User: The target is a Pseudomonadota SCP2 domain-containing protein: MTLPLETLKERAAGDALLARFALDFDCALLIGDGDTDWLVRITRGEVVQVTKGPFIMPKTDLRLRAASDTWSKFLAPVPPPGYHDLLALRRFRRIQIEGDIQLMSAYLFYLKRLFALLRA
The starting binder is a nanobody: QVQLQESGGGLVQPGGSLRLSCAASGSIFNIVLMGWYRQDPGKGRELVALINSGGRTNYAGSVKGRFTISRDNAKNTVYLEMSSLKPEDTAVYYCNAVKEGPDDTFPEFWGQGTQVTVSS

Predicted structure:
């Protein structure tokens, strides 16, 4: 199962908890699902655009890439240990994280919630 | 597993001030966000103010400049200082806490509410 990123804008817009973590977050976020890249543009905490690649030299602040199998386990109704949250993926080197790491740390709970929204 | 106890509500004249308190107890180590909401008679519940674990705050536009949220980490207590109160501020005020839970979940907890009435 691939990440259902086509629906992310709608899922994010409907989520009151995500809005409470937003705190004026601006980010050009690249999400890699196996060989497929997605660009998620976040403006003042709102997901304003989600675009499927491929891209040529996209301008990004943060890039999070994992294999499709990794995302399938993360999306499972009961994720296996080590696949159960975003930090577990990082801890066990199942996700590659590049870019503005300080930005990621400042908005960590926003990002954790954003990815968790893809499970439903 | 988190108990929230509000206090400080009451009757006040327009232009007056009140201080609400919300004491958190129980399994509070991983609370990541606290806030105040209010429910106006005949309306839905609305956000008033938020404070995160790092001390950053956010306010509804209708209370900005008049209300201040703060916290006392030693007492695990969050305050709402309300000044220049208007009849429109009349509502039941609820304390809310959000924890970081397993699997990128964010369980929420609510207090019982405290009545604030602004009337001559």
């Amino acid at each position: 199962m691939t990440l259902p990123l086509e629906t992310l804008k709608e899922r994010a817009a409907g989520d009151a908890l995500l809005a409470r973590f937003a705190l004026d977050f601006d980010c050009a976020l690249l999400i890699g699902d196996g060989d497929t890249d997605w660009l998620v543009r976040i403006t003042r905490g709102e997901v304003v655009q989600v675009t499927k690649g491929p891209f040529i030299m996209p301008k990004t602040d943060l890039r999070l890439r994992a294999a499709s199998d990794t995302w399938s386990k993360f999306l499972a109704p009961v994720p296996p240990p080590g696949y159960h949250d975003l930090l577990a993926l990082r801890r066990f080197r199942r996700i590659q994280i590049e870019g503005d790491i300080q930005l990621m740390s400042a908005y960590l709970f926003y990002l954790k919630r954003l990815f968790a929204l893809l499970r439903a | 597993q988190v108990q929230l106890q509000e206090s400080g509500g009451g009757l006040v004249q327009p232009g007056g001030s009140l201080r609400l308190s919300c004491a958190a107890s129980g399994s509070i180590f991983n609370i990541v966000l606290m806030g105040w909401y209010r429910q106006d008679p005949g309306k839905g519940r609305e956000l008033v103010a938020l404070i995160n674990s790092g001390g950053r705050t956010n306010y509804a536009g209708s209370v900005k400049g008049r209300f201040t949220i703060s916290r006392d980490n030693a007492k695990n207590t969050v305050y709402l200082e309300m000044s220049s109160l208007k009849p429109e501020d009349t509502a039941v005020y609820y304390c809310n806490a959000v924890k970081e839970g397993p699997d990128d979940t964010f369980p929420e907890f609510w207090g019982q509410g405290t009545q604030v009435t602004v009337s001559s």
What does the site look like?

Advisor: It is mostly helical. The target's Leu17, Phe21, Leu23 and Phe109 offer hydrophobic surface among the charged Arg20, Asp85, Lys112 and Arg113. Numbering the nanobody sequentially, its CDR1 touches Phe21, its CDR2 touches Leu23, and its CDR3 stretches from Arg20 to Lys112 and Arg119. All structures here are predicted, and all binding changes are computed from them, not measured. Each design is compared with the template, the best one so far.

User: Would the N52L design bind more weakly than the start, or more strongly?

Advisor: More strongly, the model predicts. In CDR2, Asn52 only grazes the target's Leu23, whereas leucine settles against it, probably making a better hydrophobic match. This becomes the template.

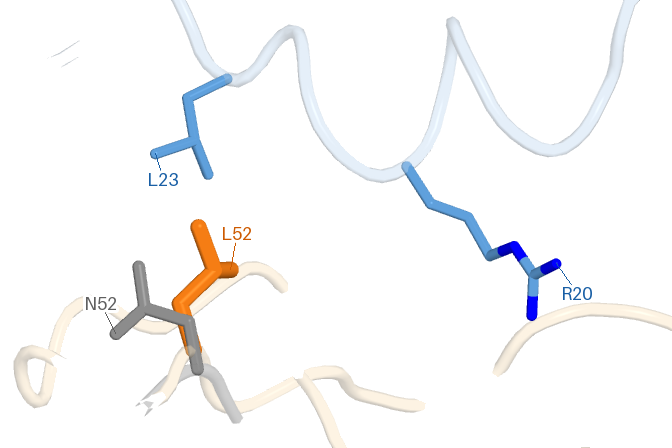
N52L near target Arg20 and Leu23, with the old side chain gray, the new one orange and target residues blue. Throughout, dashed lines are the polar contacts of just the one model drawn; the text counts only contacts that most of the models share.

User: Does L33F hold onto the target as well as before?

Advisor: No, its predicted hold is much weaker. Leu33 in CDR1 rests against the target's Phe21, and phenylalanine also reaches Leu17 and Arg20. The added contacts don't explain the loss, though the ring may crowd this spot. Leucine stays.

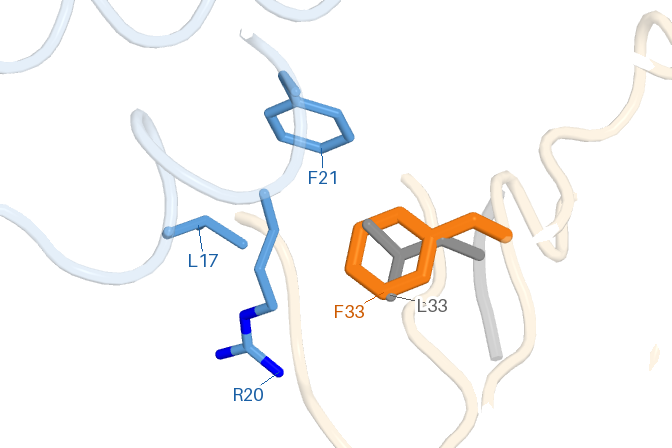
L33F with target Leu17, Arg20 and Phe21.

User: Does V98Y weaken binding?

Advisor: Yes, greatly, by prediction. Val98 in CDR3 touches the target's Leu17. Tyrosine extends to Arg20 too, and the binder's Asn96 loses its hydrogen bond to that arginine, so the bulk may disturb a polar arrangement. Valine stays.

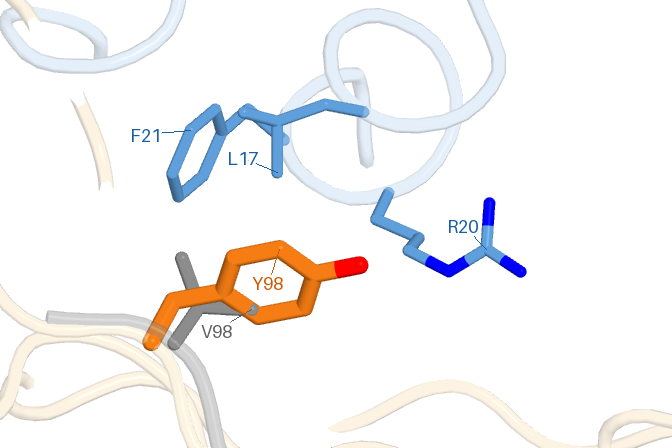
V98Y with target Leu17, Arg20 and Phe21.

User: Is D104G bad news for binding?

Advisor: Yes, predicted binding suffers. Although close to the target's like-charged Asp85, Asp104 in CDR3 forms a salt bridge with Lys112 and a hydrogen bond to the Leu86 backbone. Glycine trades these for a backbone hydrogen bond to Arg113, apparently a poor exchange. Aspartate stays.

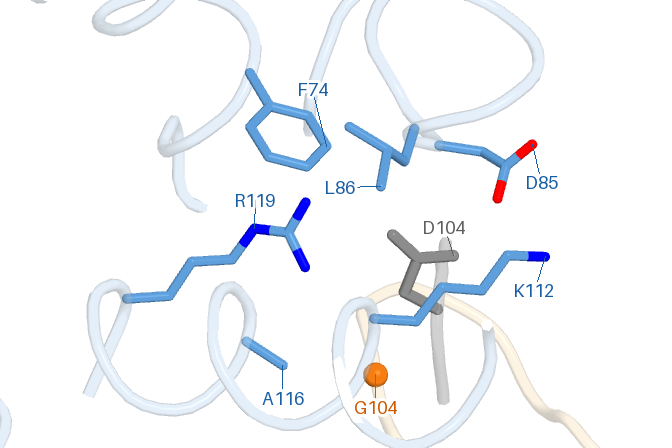
D104G with target residues including Asp85, Leu86 and Lys112.

User: Would N96W bind more weakly than the template, or more strongly?

Advisor: Far more weakly, in the prediction. Asn96 in CDR3 hydrogen-bonds to the target's Arg20. Tryptophan merely leans on it, and the binder's Glu108 loses its salt bridge there too. The arginine seems to need those polar partners, so asparagine stays.

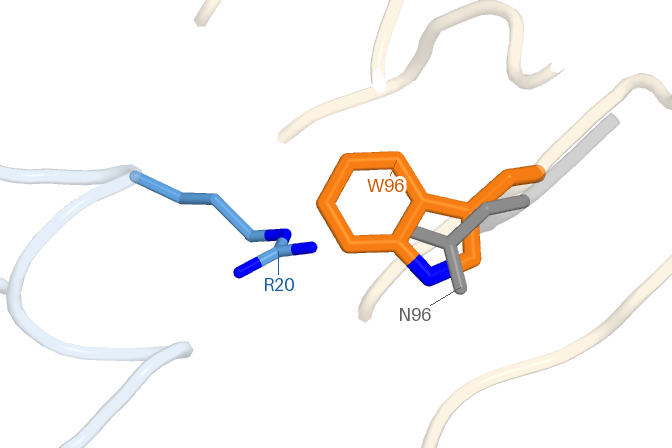
N96W with target Arg20.

User: Does N58G keep its grip?

Advisor: Yes, about equally well in the model. Asn58 in CDR2 lies against the target's Leu23, which glycine hardly reaches. The binder's Leu50 now touches Leu23 and its Arg56 hydrogen-bonds to that residue's backbone, perhaps compensating. The template is unchanged.

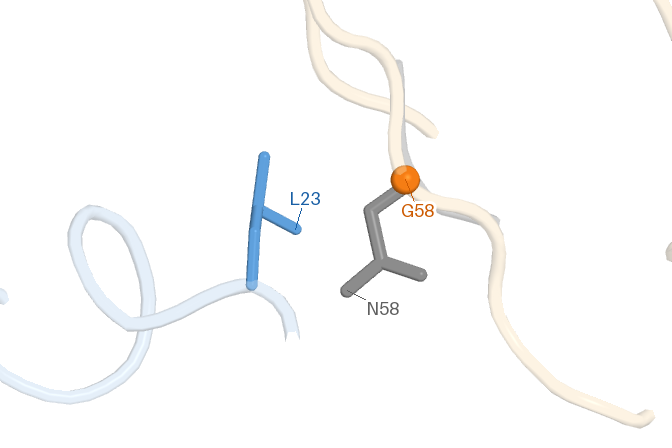
N58G with target Leu23.

User: Does E100L weaken binding?

Advisor: No, it is predicted to strengthen it. Glu100 in CDR3 touches the target's Phe109 and forms a salt bridge with Lys112, while leucine only lies against Lys112. Lysine's long hydrocarbon stem may suit a nonpolar neighbor, and the binder's Asp104 still pairs with its charge. This is the new template.

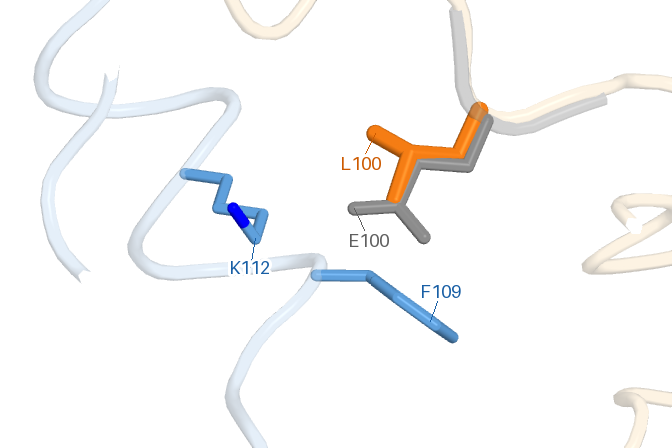
E100L with target Phe109 and Lys112.

User: Is R56E bad news?

Advisor: No, the predicted effect is roughly neutral. In this template, Arg56 in CDR2 touches the target's Leu23 and Tyr107 and hydrogen-bonds to Tyr107 and the Ala106 backbone. Glutamate keeps only the Leu23 contact, suggesting those bonds contribute little overall. With no gain, arginine stays.

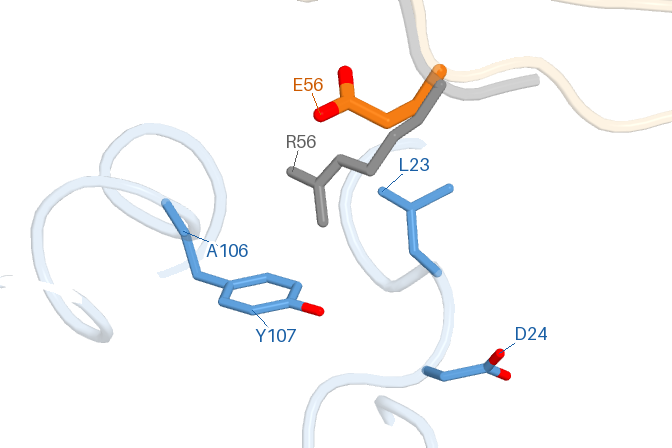
R56E with target Leu23, Asp24, Ala106 and Tyr107.

User: Would V32K bind more weakly, or more strongly?

Advisor: Much more weakly, the model says. Val32 in CDR1 sits against the target's Phe21 and Phe109. Lysine loses Phe21 and brings a charge to an aromatic patch that probably prefers a compact hydrophobic group. Valine stays.

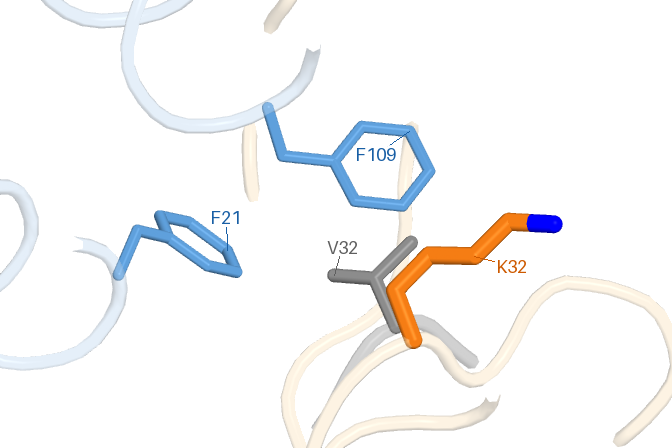
V32K with target Phe21 and Phe109.

User: Does R56I hold on as well as the template?

Advisor: No, it is expected to hold less well. Like glutamate, isoleucine keeps the target's Leu23 and loses Ala106 and Tyr107, so the contacts don't explain why it fares worse. A long polar side chain may fit this position better than a branched, greasy one. Arginine stays.

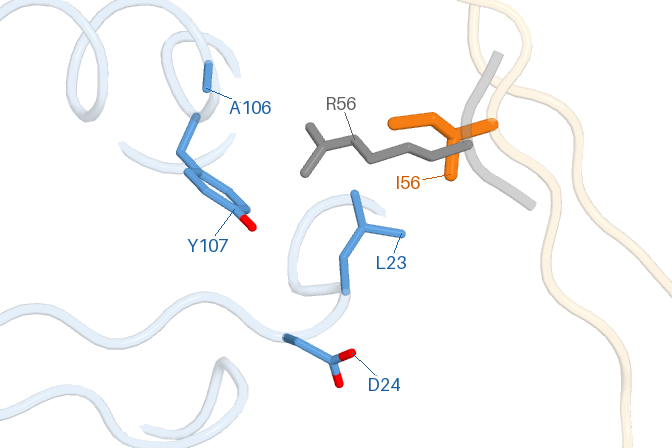
R56I with target Leu23, Asp24, Ala106 and Tyr107.

User: Does D104E weaken binding?

Advisor: Yes, the computed drop is large. Glutamate keeps the salt bridge to the target's Lys112, remains near Asp85, and makes a Leu86 backbone hydrogen bond that aspartate lacks in this template. Those contacts don't account for the drop. Taken with the glycine result, it suggests that length matters as well as charge. Aspartate stays.

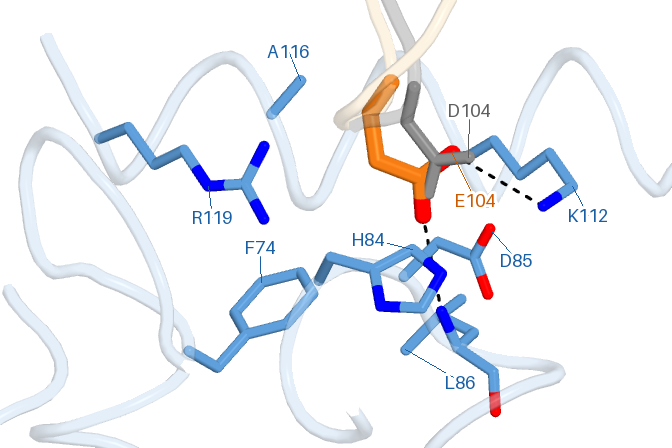
D104E with target residues including Asp85, Leu86 and Lys112.

User: Is L50T/L52G/S53M bad news for binding?

Advisor: Yes, predicted binding falls sharply. In CDR2, Thr50 hardly reaches the target's Arg20, Gly52 gives up Leu23, and Met53 finds no steady partner where serine brushed Phe109. The binder's Arg56 swaps Leu23 for a salt bridge with the target's Asp24. Lost packing is a plausible cause, but no single change can be blamed, and none is kept.

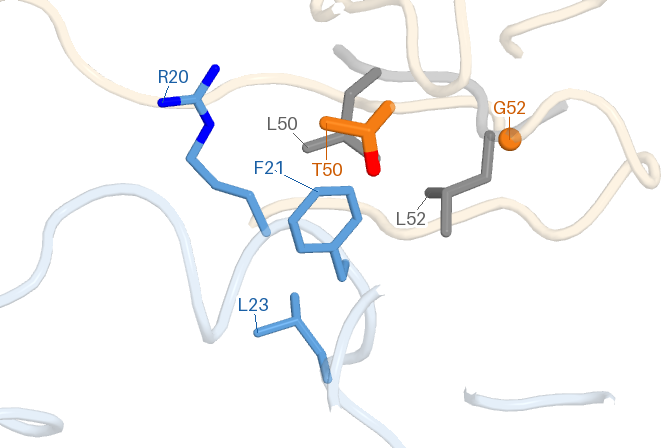
L50T and L52G with target Arg20, Phe21 and Leu23.

User: Would L33F/D104N/F106V bind more weakly, or more strongly?

Advisor: Far more weakly, by prediction, and the model cannot place the binder reliably, so the new contacts are unknown. The design alters the residue against the target's Arg20 and Phe21, removes the charge paired with Lys112, and shrinks the CDR3 ring that touches Leu17, Phe21, Lys112 and Arg113. L33F is already costly alone, so the other changes' shares are unclear. The template stands.

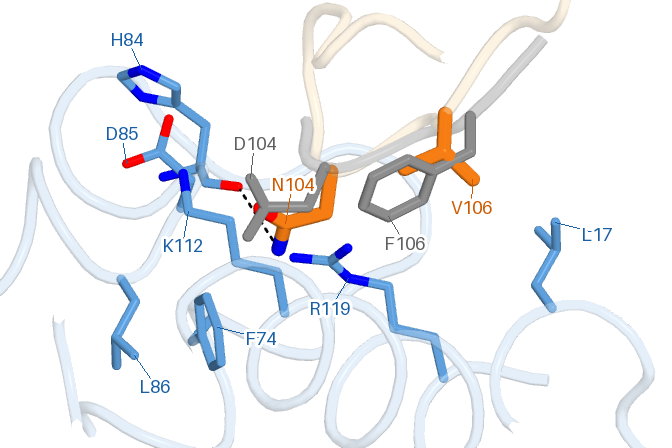
D104N and F106V with target residues including Leu17, Asp85 and Lys112.

User: Does L50H hold on as well as before?

Advisor: No, its modelled hold is weaker. Leu50 rests against the target's Arg20. Histidine keeps that contact and adds a hydrogen bond to the arginine's backbone, so the contacts offer no clear reason, though the rigid ring may fit awkwardly. The change is dropped.

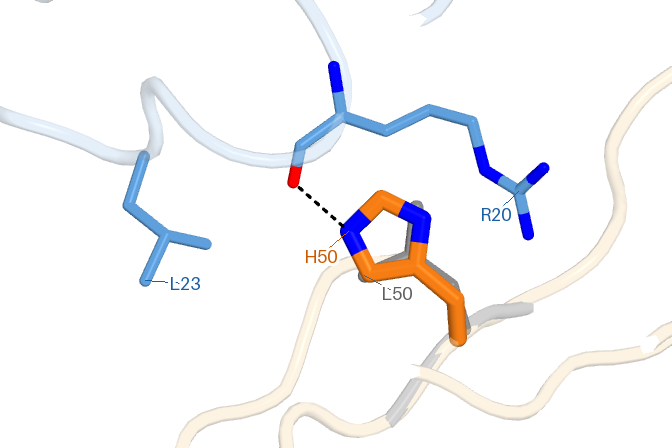
L50H with target Arg20 and Leu23.

User: Does D103R weaken binding?

Advisor: No, predicted binding improves. Asp103 in CDR3 hydrogen-bonds to the target's Arg119 through its backbone. Arginine preserves that bond and extends to the target's Pro79. The extra packing may help, as may shedding a negative charge in the neighborhood of the target's Asp85. This becomes the template.

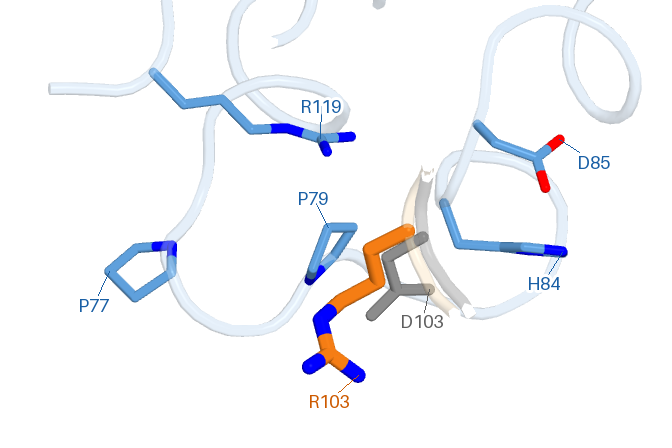
D103R with target residues including Pro79, Asp85 and Arg119.

User: Is L50N/N58S/L100I bad news?

Advisor: No, good news: computed binding rises. Asn50 still touches the target's Arg20 and hydrogen-bonds to both its side chain and its backbone, while the binder's framework Tyr37 and Leu47 also close against it. Ser58 only brushes Leu23, Ile100 shifts from Lys112 to Phe109, and the binder's Arg56 lets go of Tyr107. A better enclosed Arg20 is a plausible reason, but the changes come together, so none earns the credit alone. All are kept.

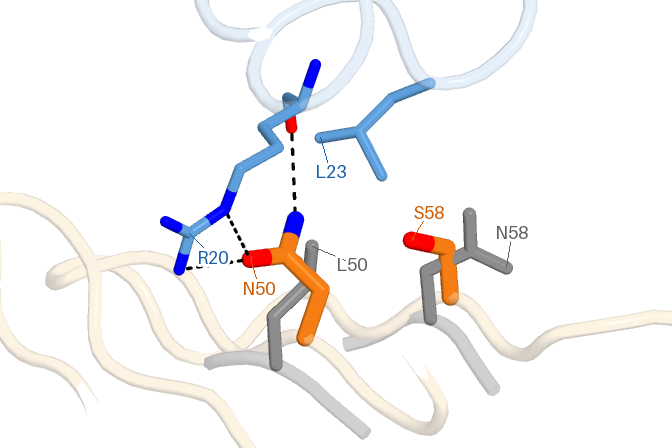
L50N and N58S with target Arg20 and Leu23.

User: Which design is best overall?

Advisor: That last one, which carries L50N/N52L/N58S/E100I/D103R relative to the start. It is predicted to bind far better, with a confidently modelled interface, though whether it really binds is unknown.
Its sequence is: QVQLQESGGGLVQPGGSLRLSCAASGSIFNIVLMGWYRQDPGKGRELVANILSGGRTSYAGSVKGRFTISRDNAKNTVYLEMSSLKPEDTAVYYCNAVKIGPRDTFPEFWGQGTQVTVSS

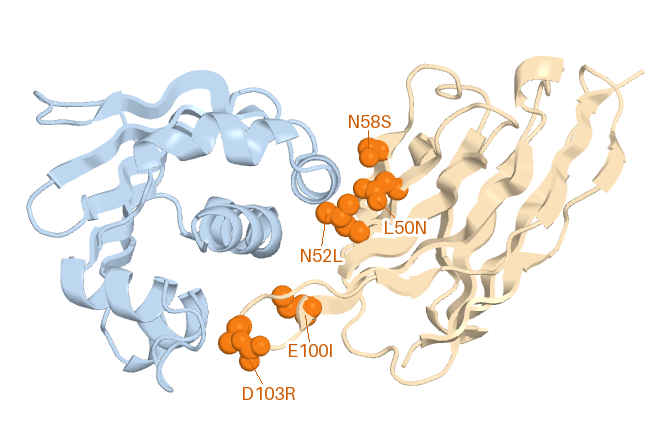
The final complex, with the target pale blue, the binder pale orange and side chains that differ from the start as orange spheres.

User: So what does this target want from a binder?

Advisor: The predictions favor polar partners around the target's Arg20: the binder's Tyr37, Asn96 and Glu108, joined by Asn50 in the best design. Beside them, the target's Leu17, Phe21 and Phe109 suit the modestly sized hydrophobic Val32, Leu33 and Val98, with the binder's Phe106 spanning Leu17, Phe21 and Arg113.

The predictions also favor leucine at binder position 52 against the target's Leu23, and an aliphatic residue at 100 near Phe109 and Lys112. Arginine at 103 reaches the target's Pro79, and aspartate at 104 pairs with Lys112. Position 58 tolerates small residues, and 56 accepts arginine or glutamate more readily than isoleucine.

They argue against aromatic bulk at binder positions 33, 96 and 98, histidine at 50, lysine at 32, stripping back CDR2's packing, and either lengthening or removing the side chain at 104. Fit appears to matter more than simply adding contacts.